# Fitting a helix to the strands of a bacterial ATPase-family protein

The surface our binder covers is mostly beta strand, with a loop and a little helix alongside. It mixes leucine and aromatic side chains with serines and charged groups, most of them acidic. It belongs to a histidine kinase/HSP90-like ATPase domain-containing protein from an Actinomycetes bacterium, and the sequence may represent just one domain.

Target: MDEIEILLLGDLTISVAAPASETLMLLIDMAHELGEISYLDPSAGLLEIVIEFVEEPTSSVLLSMQGRGNATTEVFCSVEPLSGGVSPPADAVARLLHRTLIHADSP

Starting 86-residue minibinder: SKKKEAEKLIDEIKELSLKGASEEEVFEAMREFIKEFKDYEKELKKGTKRIKEFSEKYPDNRKIRFYFAEFNQMVYRAIRRLRARQ

In silico complex, binder last:
């Protein structure tokens, strides 16, 4: 069983020890668990997830993915509400994404 | 011209990034570009291409990669808003 190292760094960055194509598959699985994919452009390295939160407005969570050679991929996130109100802080969303990725990275 | 103005603003983002300006200064330059070109989808896309090419010249510079990621996201959101207004 190969485990992929997934680290939450500063600057709202998740570091995934996998190539970009493998990382994208992990992100898609995560996105389906958290909400709905509203935009996906692998060549631009963009994935948008619409997430319904309990106490905050439904929000756009936009992921920018950049490969670092064949070994790692960096995933940056930003958050904004779809229509109005105040989204969860971006660092809280990054922590949610990280937790979800770790749990999704299982057989 | 709009084309010349777009080039000037993109060059400013590059200059600030290379000289190590604060993140706030770089983001303000990005926001200025977005504000000026919020209704010009073609120029927004060209700007993203130019910043992508810039970041590819400095692949080991994590800060410049971070700036491209943020700019790419800002342009995507600007284009989405532009299309929603049409």
């Amino acid at each position: 069983m190969d485990e992929i190292e997934i680290l939450l760094l500063g600057d709202l960055t998740i570091s995934v020890a996998a190539p970009a194509s493998e990382t994208l598959m992990l992100l898609i699985d995560m996105a389906h668990e958290l909400g709905e994919i509203s935009y996906l452009d692998p060549s631009a390295g963009l994935l948008e997830i619409v997430i319904e939160f309990v106490e905050e407005p439904t929000s756009s969570v936009l992921l920018s993915m950049q490969g670092r050679g064949n070994a790692t991929t960096e995933v940056f996130c930003s958050v904004e509400p779809l229509s109005g109100g105040v989204s969860p802080p971006a660092d809280a969303v990054a922590r949610l994404l990280h937790r979800t990725l770790i749990h999704a990275d299982s057989p | 011209s709009k084309k010349k103005e777009a080039e000037k603003l993109i060059d400013e983002i590059k200059e600030l990034s290379l000289k190590g300006a604060s993140e706030e200064e770089v983001f303000e330059a990005m926001r200025e570009f977005i504000k000026e070109f919020k209704d010009y989808e073609k120029e927004l896309k060209k700007g993203t291409k130019r910043i992508k090419e810039f970041s590819e010249k400095y692949p080991d510079n994590r800060k410049i990669r971070f700036y491209f990621a943020e700019f790419n996201q800002m342009v995507y959101r600007a284009i989405r808003r532009l299309r929603a207004r049409q």

The binder meets the target mainly through its fourth helix. Each step is compared with the baseline, the best design up to that point. All structures and binding effects here are model predictions, so experiments could tell a different story.

## 1. F66R

F66R brings a predicted gain. The binder's Phe66 lies against target Phe76, and arginine keeps that contact, so an aromatic ring is not required. Its positive charge may suit the nearby target Asp11, although no salt bridge appears at this stage. Arg66 joins the baseline.

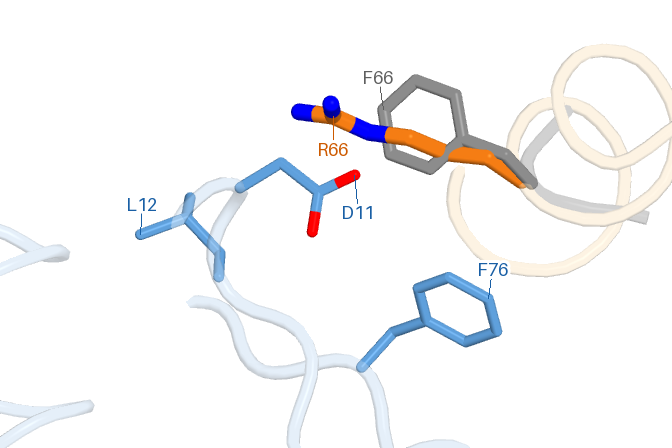
F66R beside target Asp11, Leu12 and Phe76, with the old side chain gray, the new one orange and target residues blue. These views use one predicted model apiece and draw its polar contacts as dashes; the discussion ignores those that don't recur across predictions.

## 2. R77H and R80Q

With R77H and R80Q together, predicted binding is weaker. Binder Arg77 hydrogen-bonds to target Ser60 and Ser78, rests on Leu62 and forms a salt bridge with Glu80; histidine keeps only the leucine contact. Binder Gln80 gives up the salt bridge to target Glu48 and merely grazes Tyr39. Removing positive charge from this acidic patch is a plausible cause, but the shares of the two substitutions cannot be separated. Neither is kept.

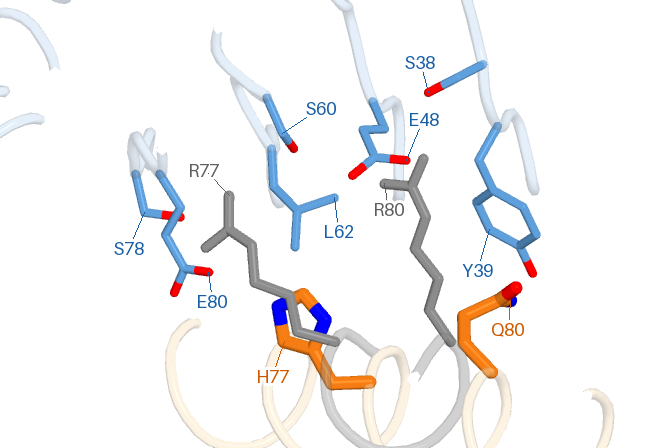
R77H and R80Q among target Tyr39, Glu48, Ser60, Leu62, Ser78 and Glu80.

## 3. R62L

R62L is expected to hurt. Near the start of the fourth helix, binder Arg62 forms a salt bridge with Asp11 in the target's loop. Leucine loses it and only brushes target Arg68 and Glu74. A hydrophobic side chain may be poorly suited to such charged surroundings, and the baseline keeps arginine.

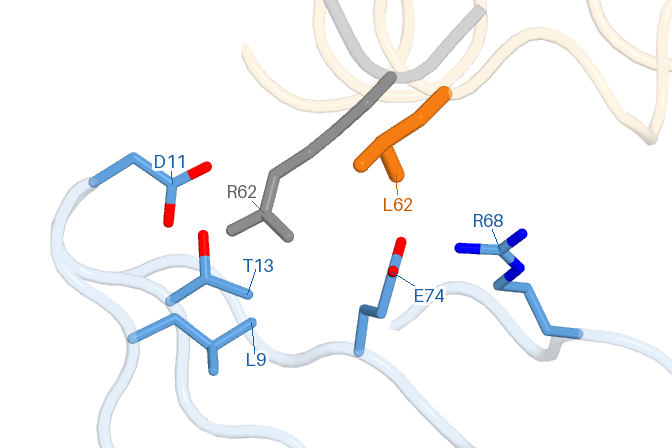
R62L near target Leu9, Asp11, Arg68 and Glu74.

## 4. F68S

F68S leaves predicted binding about the same. The binder's phenylalanine makes glancing contact with target Gln66, whereas serine hydrogen-bonds to it. Elsewhere, binder Gln73 loses a hydrogen bond to target Ser64, so the changes may offset each other. Phe68 stays.

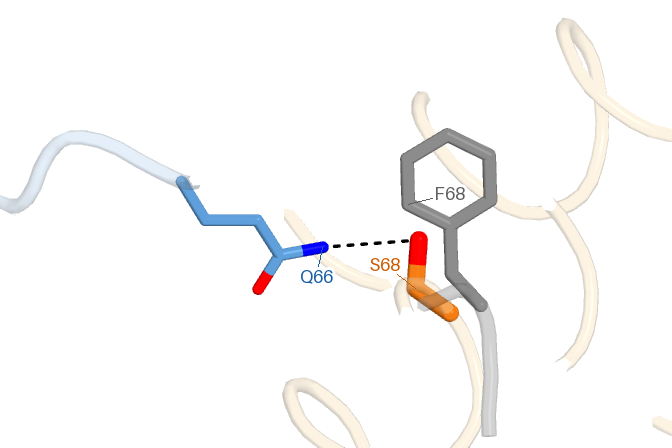
F68S next to target Gln66.

## 5. R77V

The result of R77V is a predicted loss. Short, nonpolar valine hardly reaches target Leu62 and Glu80, and it cannot replace arginine's salt bridge to Glu80 or its hydrogen bonds to Ser60 and Ser78. Made alone, this substitution shows that binder Arg77 matters in its own right. The baseline is unchanged.

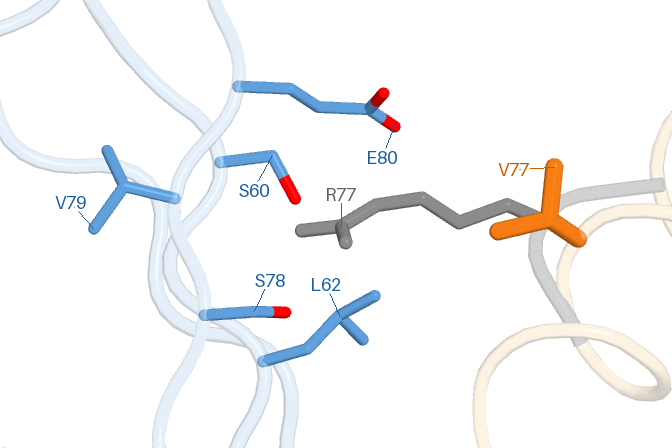
R77V facing target Ser60, Leu62, Ser78 and Glu80.

## 6. N72K

Predicted binding is stronger with N72K. Like the asparagine it replaces, binder Lys72 hydrogen-bonds to the backbone of target Ala44 and lies against Leu46. That similarity leaves the gain unexplained, though later models of this design also show lysine bonding to target Ser64 and the Met65 backbone. Its long, flexible chain may help it reach them. Lys72 is carried forward.

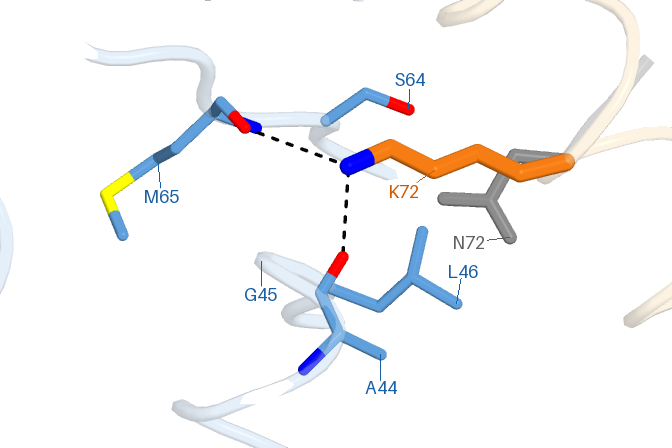
N72K with target Ala44, Leu46, Ser64 and Met65.

## 7. R65H

R65H produces a predicted loss. Binder Arg65 lies along target Arg68, despite their like charges, and forms a salt bridge with Glu74. Histidine has only a backbone hydrogen bond to target Gln66, and binder Arg66 also loses contact with target Asp11. Arginine's pairing with both Arg68 and Glu74 seems to outweigh any repulsion, and it remains in the baseline.

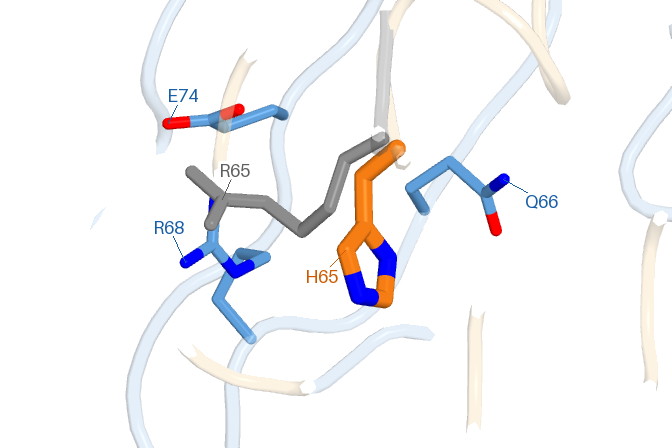
R65H beside target Gln66, Arg68 and Glu74.

## 8. Q73V and R80K

Together, Q73V and R80K are expected to help. Binder Gln73 makes hydrogen bonds to target Ser64, Ser78 and the strand backbone; valine trades these for nonpolar contact with Leu62, Phe76 and Ser78. Binder Lys80 preserves the salt bridge to target Glu48, while binder Arg81 loses its bridge to Glu80.

Covering a partly hydrophobic patch without burying a polar amide could be favorable, but neither substitution is tested alone. Both enter the baseline.

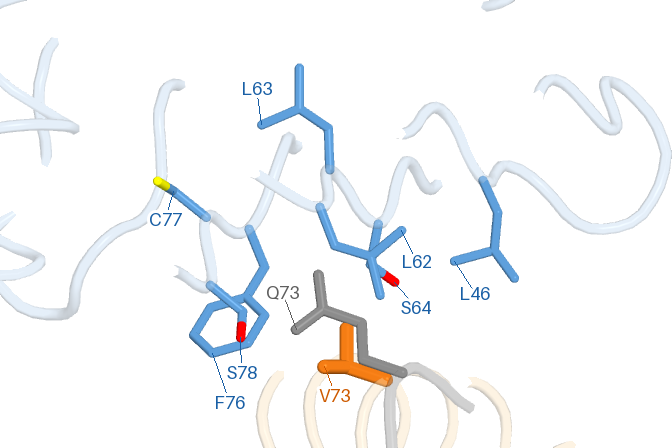
Q73V over target Leu62, Ser64, Phe76 and Ser78.

## 9. K72Y

K72Y causes a large predicted loss. The binder's tyrosine still touches target Leu46 and bonds to the Ala44 backbone, but lysine's hydrogen bonds to Ser64 and Met65 disappear. Asparagine does without those too, so they may be only part of the explanation: a bulky, rigid ring could also fit poorly here. Lys72 stays.

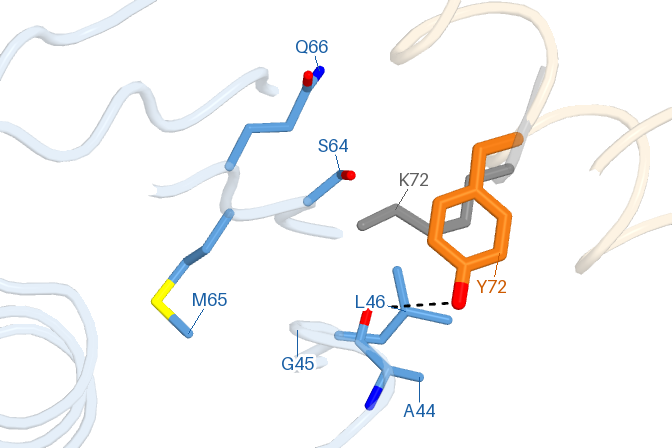
K72Y among target Ala44, Leu46, Ser64 and Met65.

## 10. V73F

Predicted binding hardly moves with V73F. The binder's new ring retains valine's contacts and spreads to target Leu46, Leu63, Ser64 and Cys77. Meanwhile, binder Arg62 loses contact with target Leu9, and binder Glu70 with target Phe76. There is evidently room for a larger hydrophobic group, but broader local contact brings no net benefit. The baseline retains valine.

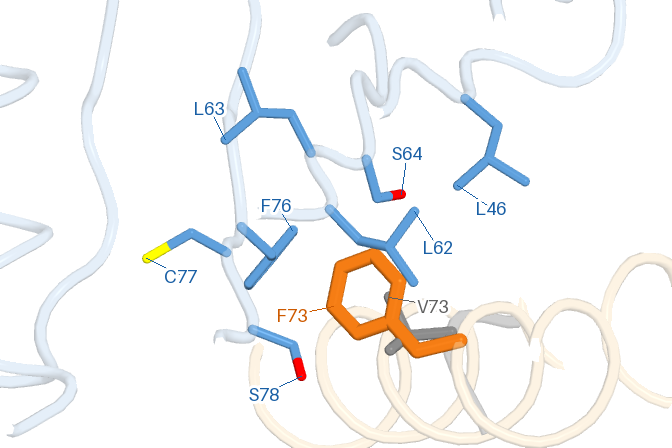
V73F against target Leu46, Leu62, Ser64, Phe76 and Ser78.

## 11. R65K

With R65K, predicted binding is much weaker. Lysine keeps the salt bridge to target Glu74 and the backbone hydrogen bond to Gln66. It remains near the positive target Arg68 but no longer lies against it. Arginine's flat guanidinium group can stack with another arginine, which may be what both lysine and histidine fail to reproduce. Binder Arg65 is retained.

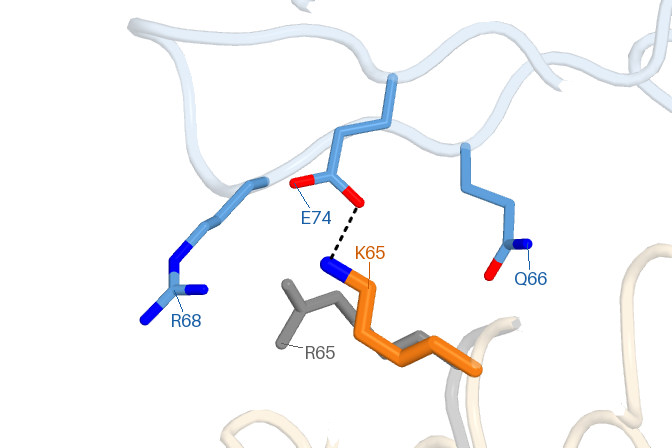
R65K near target Gln66, Arg68 and Glu74.

## 12. R77K

A large predicted loss follows R77K. Binder Lys77 still touches target Leu62 and pairs with Glu80, but the hydrogen bonds to Ser60 and Ser78 are gone. Binder Val73 also loses contact with target Phe76 and Ser78. Charge alone appears insufficient: arginine can donate hydrogen bonds in several directions across a broad tip, and every replacement tried loses the serine bonds. The baseline stands.

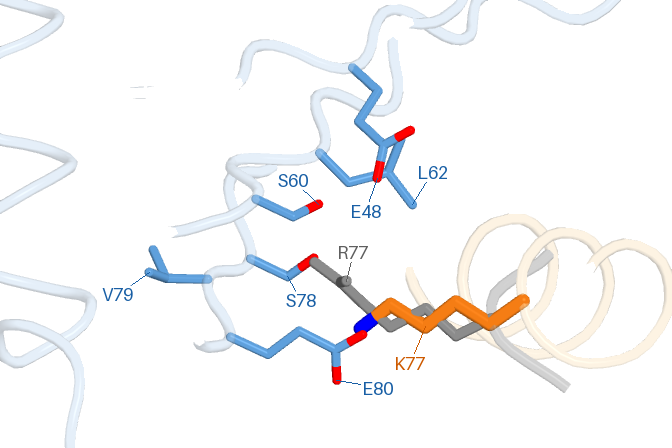
R77K with target Ser60, Leu62, Ser78 and Glu80.

## 13. R62Q and K72P

Combining R62Q and K72P is expected to hurt badly. Binder Gln62 has no lasting contact, giving up target Leu9 and Asp11. Binder Pro72 still touches target Leu46 but loses the hydrogen bonds to Ala44, Ser64 and Met65. Proline also tends to distort helices, making it a likely contributor, though this pair cannot establish that. Both are dropped.

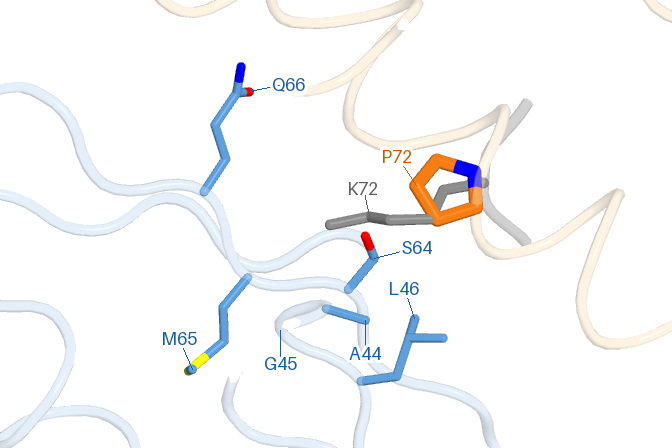
K72P beside target Ala44, Leu46, Ser64 and Met65.

## 14. Y76D

Y76D makes predicted binding far weaker. Binder Tyr76 nestles among target Tyr39, Leu46, Glu48 and Leu62, and hydrogen-bonds to Glu48. The aspartate variant cannot be placed reliably on the target, so its contacts are unknown. Removing the ring and putting negative charge near Glu48 could both be costly. Tyrosine stays.

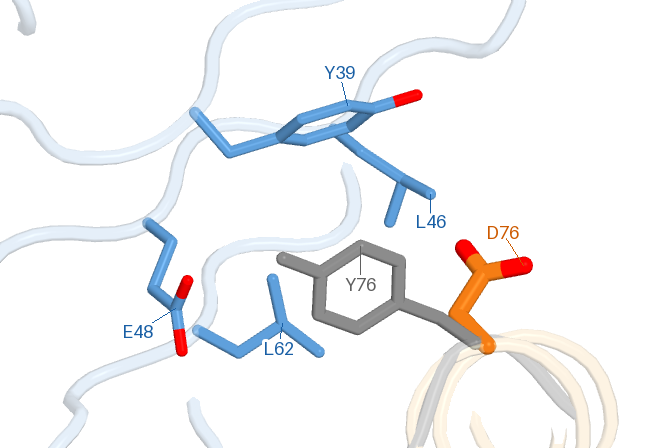
Y76D, with the variant laid onto the earlier design's pose, near target Tyr39, Leu46, Glu48 and Leu62.

## 15. I51F and D60E

The pair I51F and D60E makes little difference to predicted binding. Position 51, in the binder's third helix, has no persistent target contact with either side chain. In the binder's loop, Glu60 forms the same salt bridge to target Arg68 as Asp60, suggesting that either acid can serve. Neither substitution is adopted.

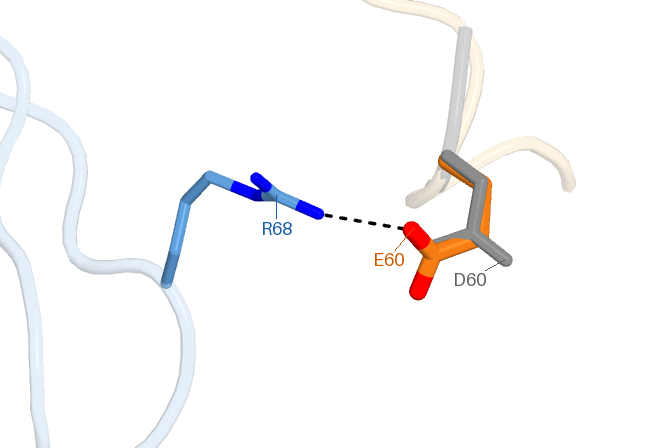
D60E opposite target Arg68.

## 16. R62E and Y76F

R62E with Y76F is roughly neutral for predicted binding. Binder Glu62 replaces the salt bridge to target Asp11 with a like-charge encounter. Binder Phe76 keeps tyrosine's packing but lacks the hydroxyl that bonds to target Glu48. Unless the effects cancel, neither interaction is essential. This suggests that the loss in step 3 reflects leucine's character or that earlier baseline, beyond a missing salt bridge. The baseline does not change.

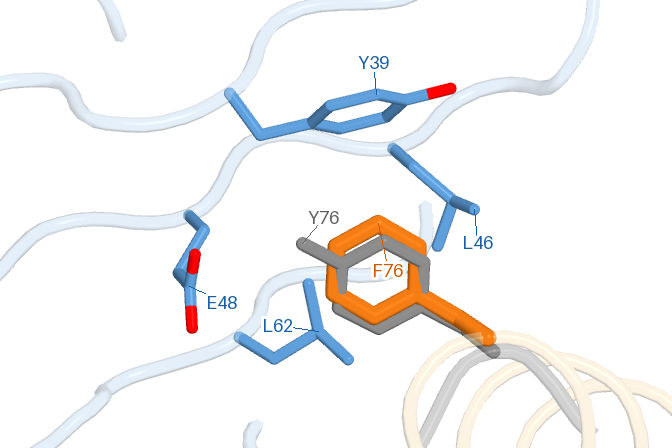
Y76F among target Tyr39, Leu46, Glu48 and Leu62.

## 17. Y76F and R83K

Pairing Y76F with R83K also gives no clear change in predicted binding. Binder position 83 stays out of regular contact with the target. Binder Phe76 continues to cover target Tyr39, Leu46 and Leu62, though it loses contact with Glu48. As in step 16, the ring seems to matter more than the hydroxyl. Neither substitution is carried forward.

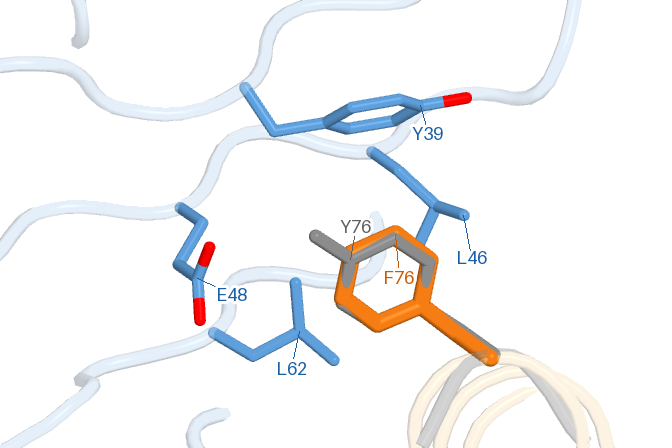
Y76F in the variant with R83K, shown with target Tyr39, Leu46, Glu48 and Leu62.

## 18. K80D

For K80D, the predicted loss is large. Binder Lys80 forms a salt bridge with target Glu48, while aspartate makes no sustained contact. Other contacts go too, including binder Tyr76 with Glu48 and binder Val73 with target Phe76. Repulsion from the acidic patch may unsettle the neighboring helix turns. Lys80 remains.

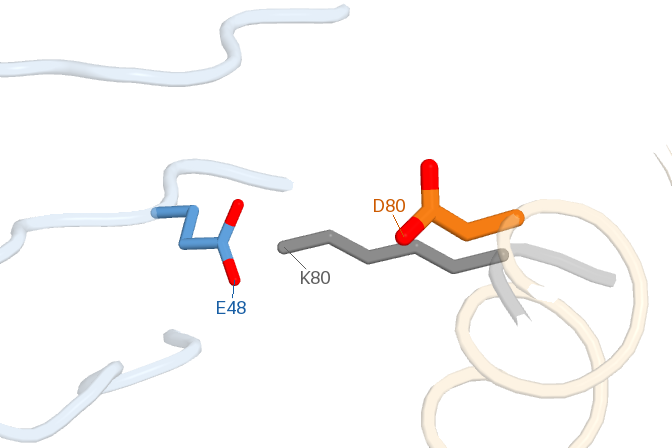
K80D opposite target Glu48.

## What this target wants

The best design is the baseline from step 8, carrying F66R, N72K, Q73V and R80K. Its predicted binding is far stronger than the starting design's, and its interface is modelled with confidence.

Final sequence: SKKKEAEKLIDEIKELSLKGASEEEVFEAMREFIKEFKDYEKELKKGTKRIKEFSEKYPDNRKIRRYFAEFKVMVYRAIKRLRARQ

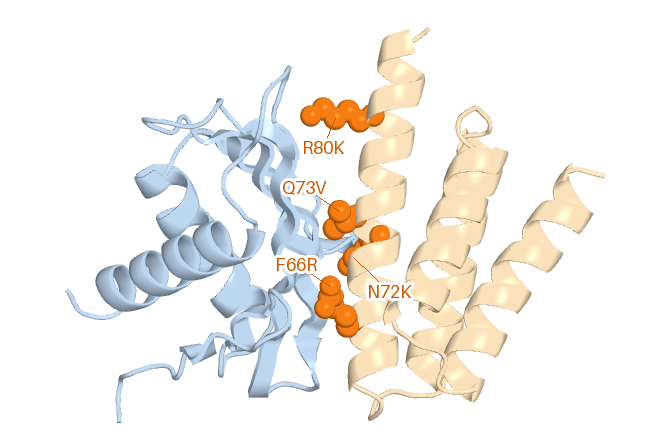
The final complex, with the target pale blue, the binder pale orange and side chains that differ from the start as orange spheres.

The predictions favor a helix with a hydrophobic center flanked by positive side chains. In the center, binder position 76 wants an aromatic ring over target Tyr39, Leu46 and Leu62. Position 73 accommodates valine or phenylalanine against target Leu62 and Phe76.

Arginine specifically is favored at binder position 65, beside target Arg68 and Glu74, and at 77, facing target Ser60, Ser78 and Glu80. It also beats phenylalanine at 66, where it bridges to target Asp11 in the final model. Lysine is the best residue tried at 72, reaching target Ser64 and the Ala44 and Met65 backbones. Position 80 favors positive charge toward target Glu48, and either acid at 60 pairs with target Arg68.

The predictions argue against aspartate at binder positions 76 and 80, leucine at 62, and tyrosine or probably proline at 72. They also argue against replacing Arg65 or Arg77, even with lysine, which keeps the salt bridges but loses the surrounding contacts.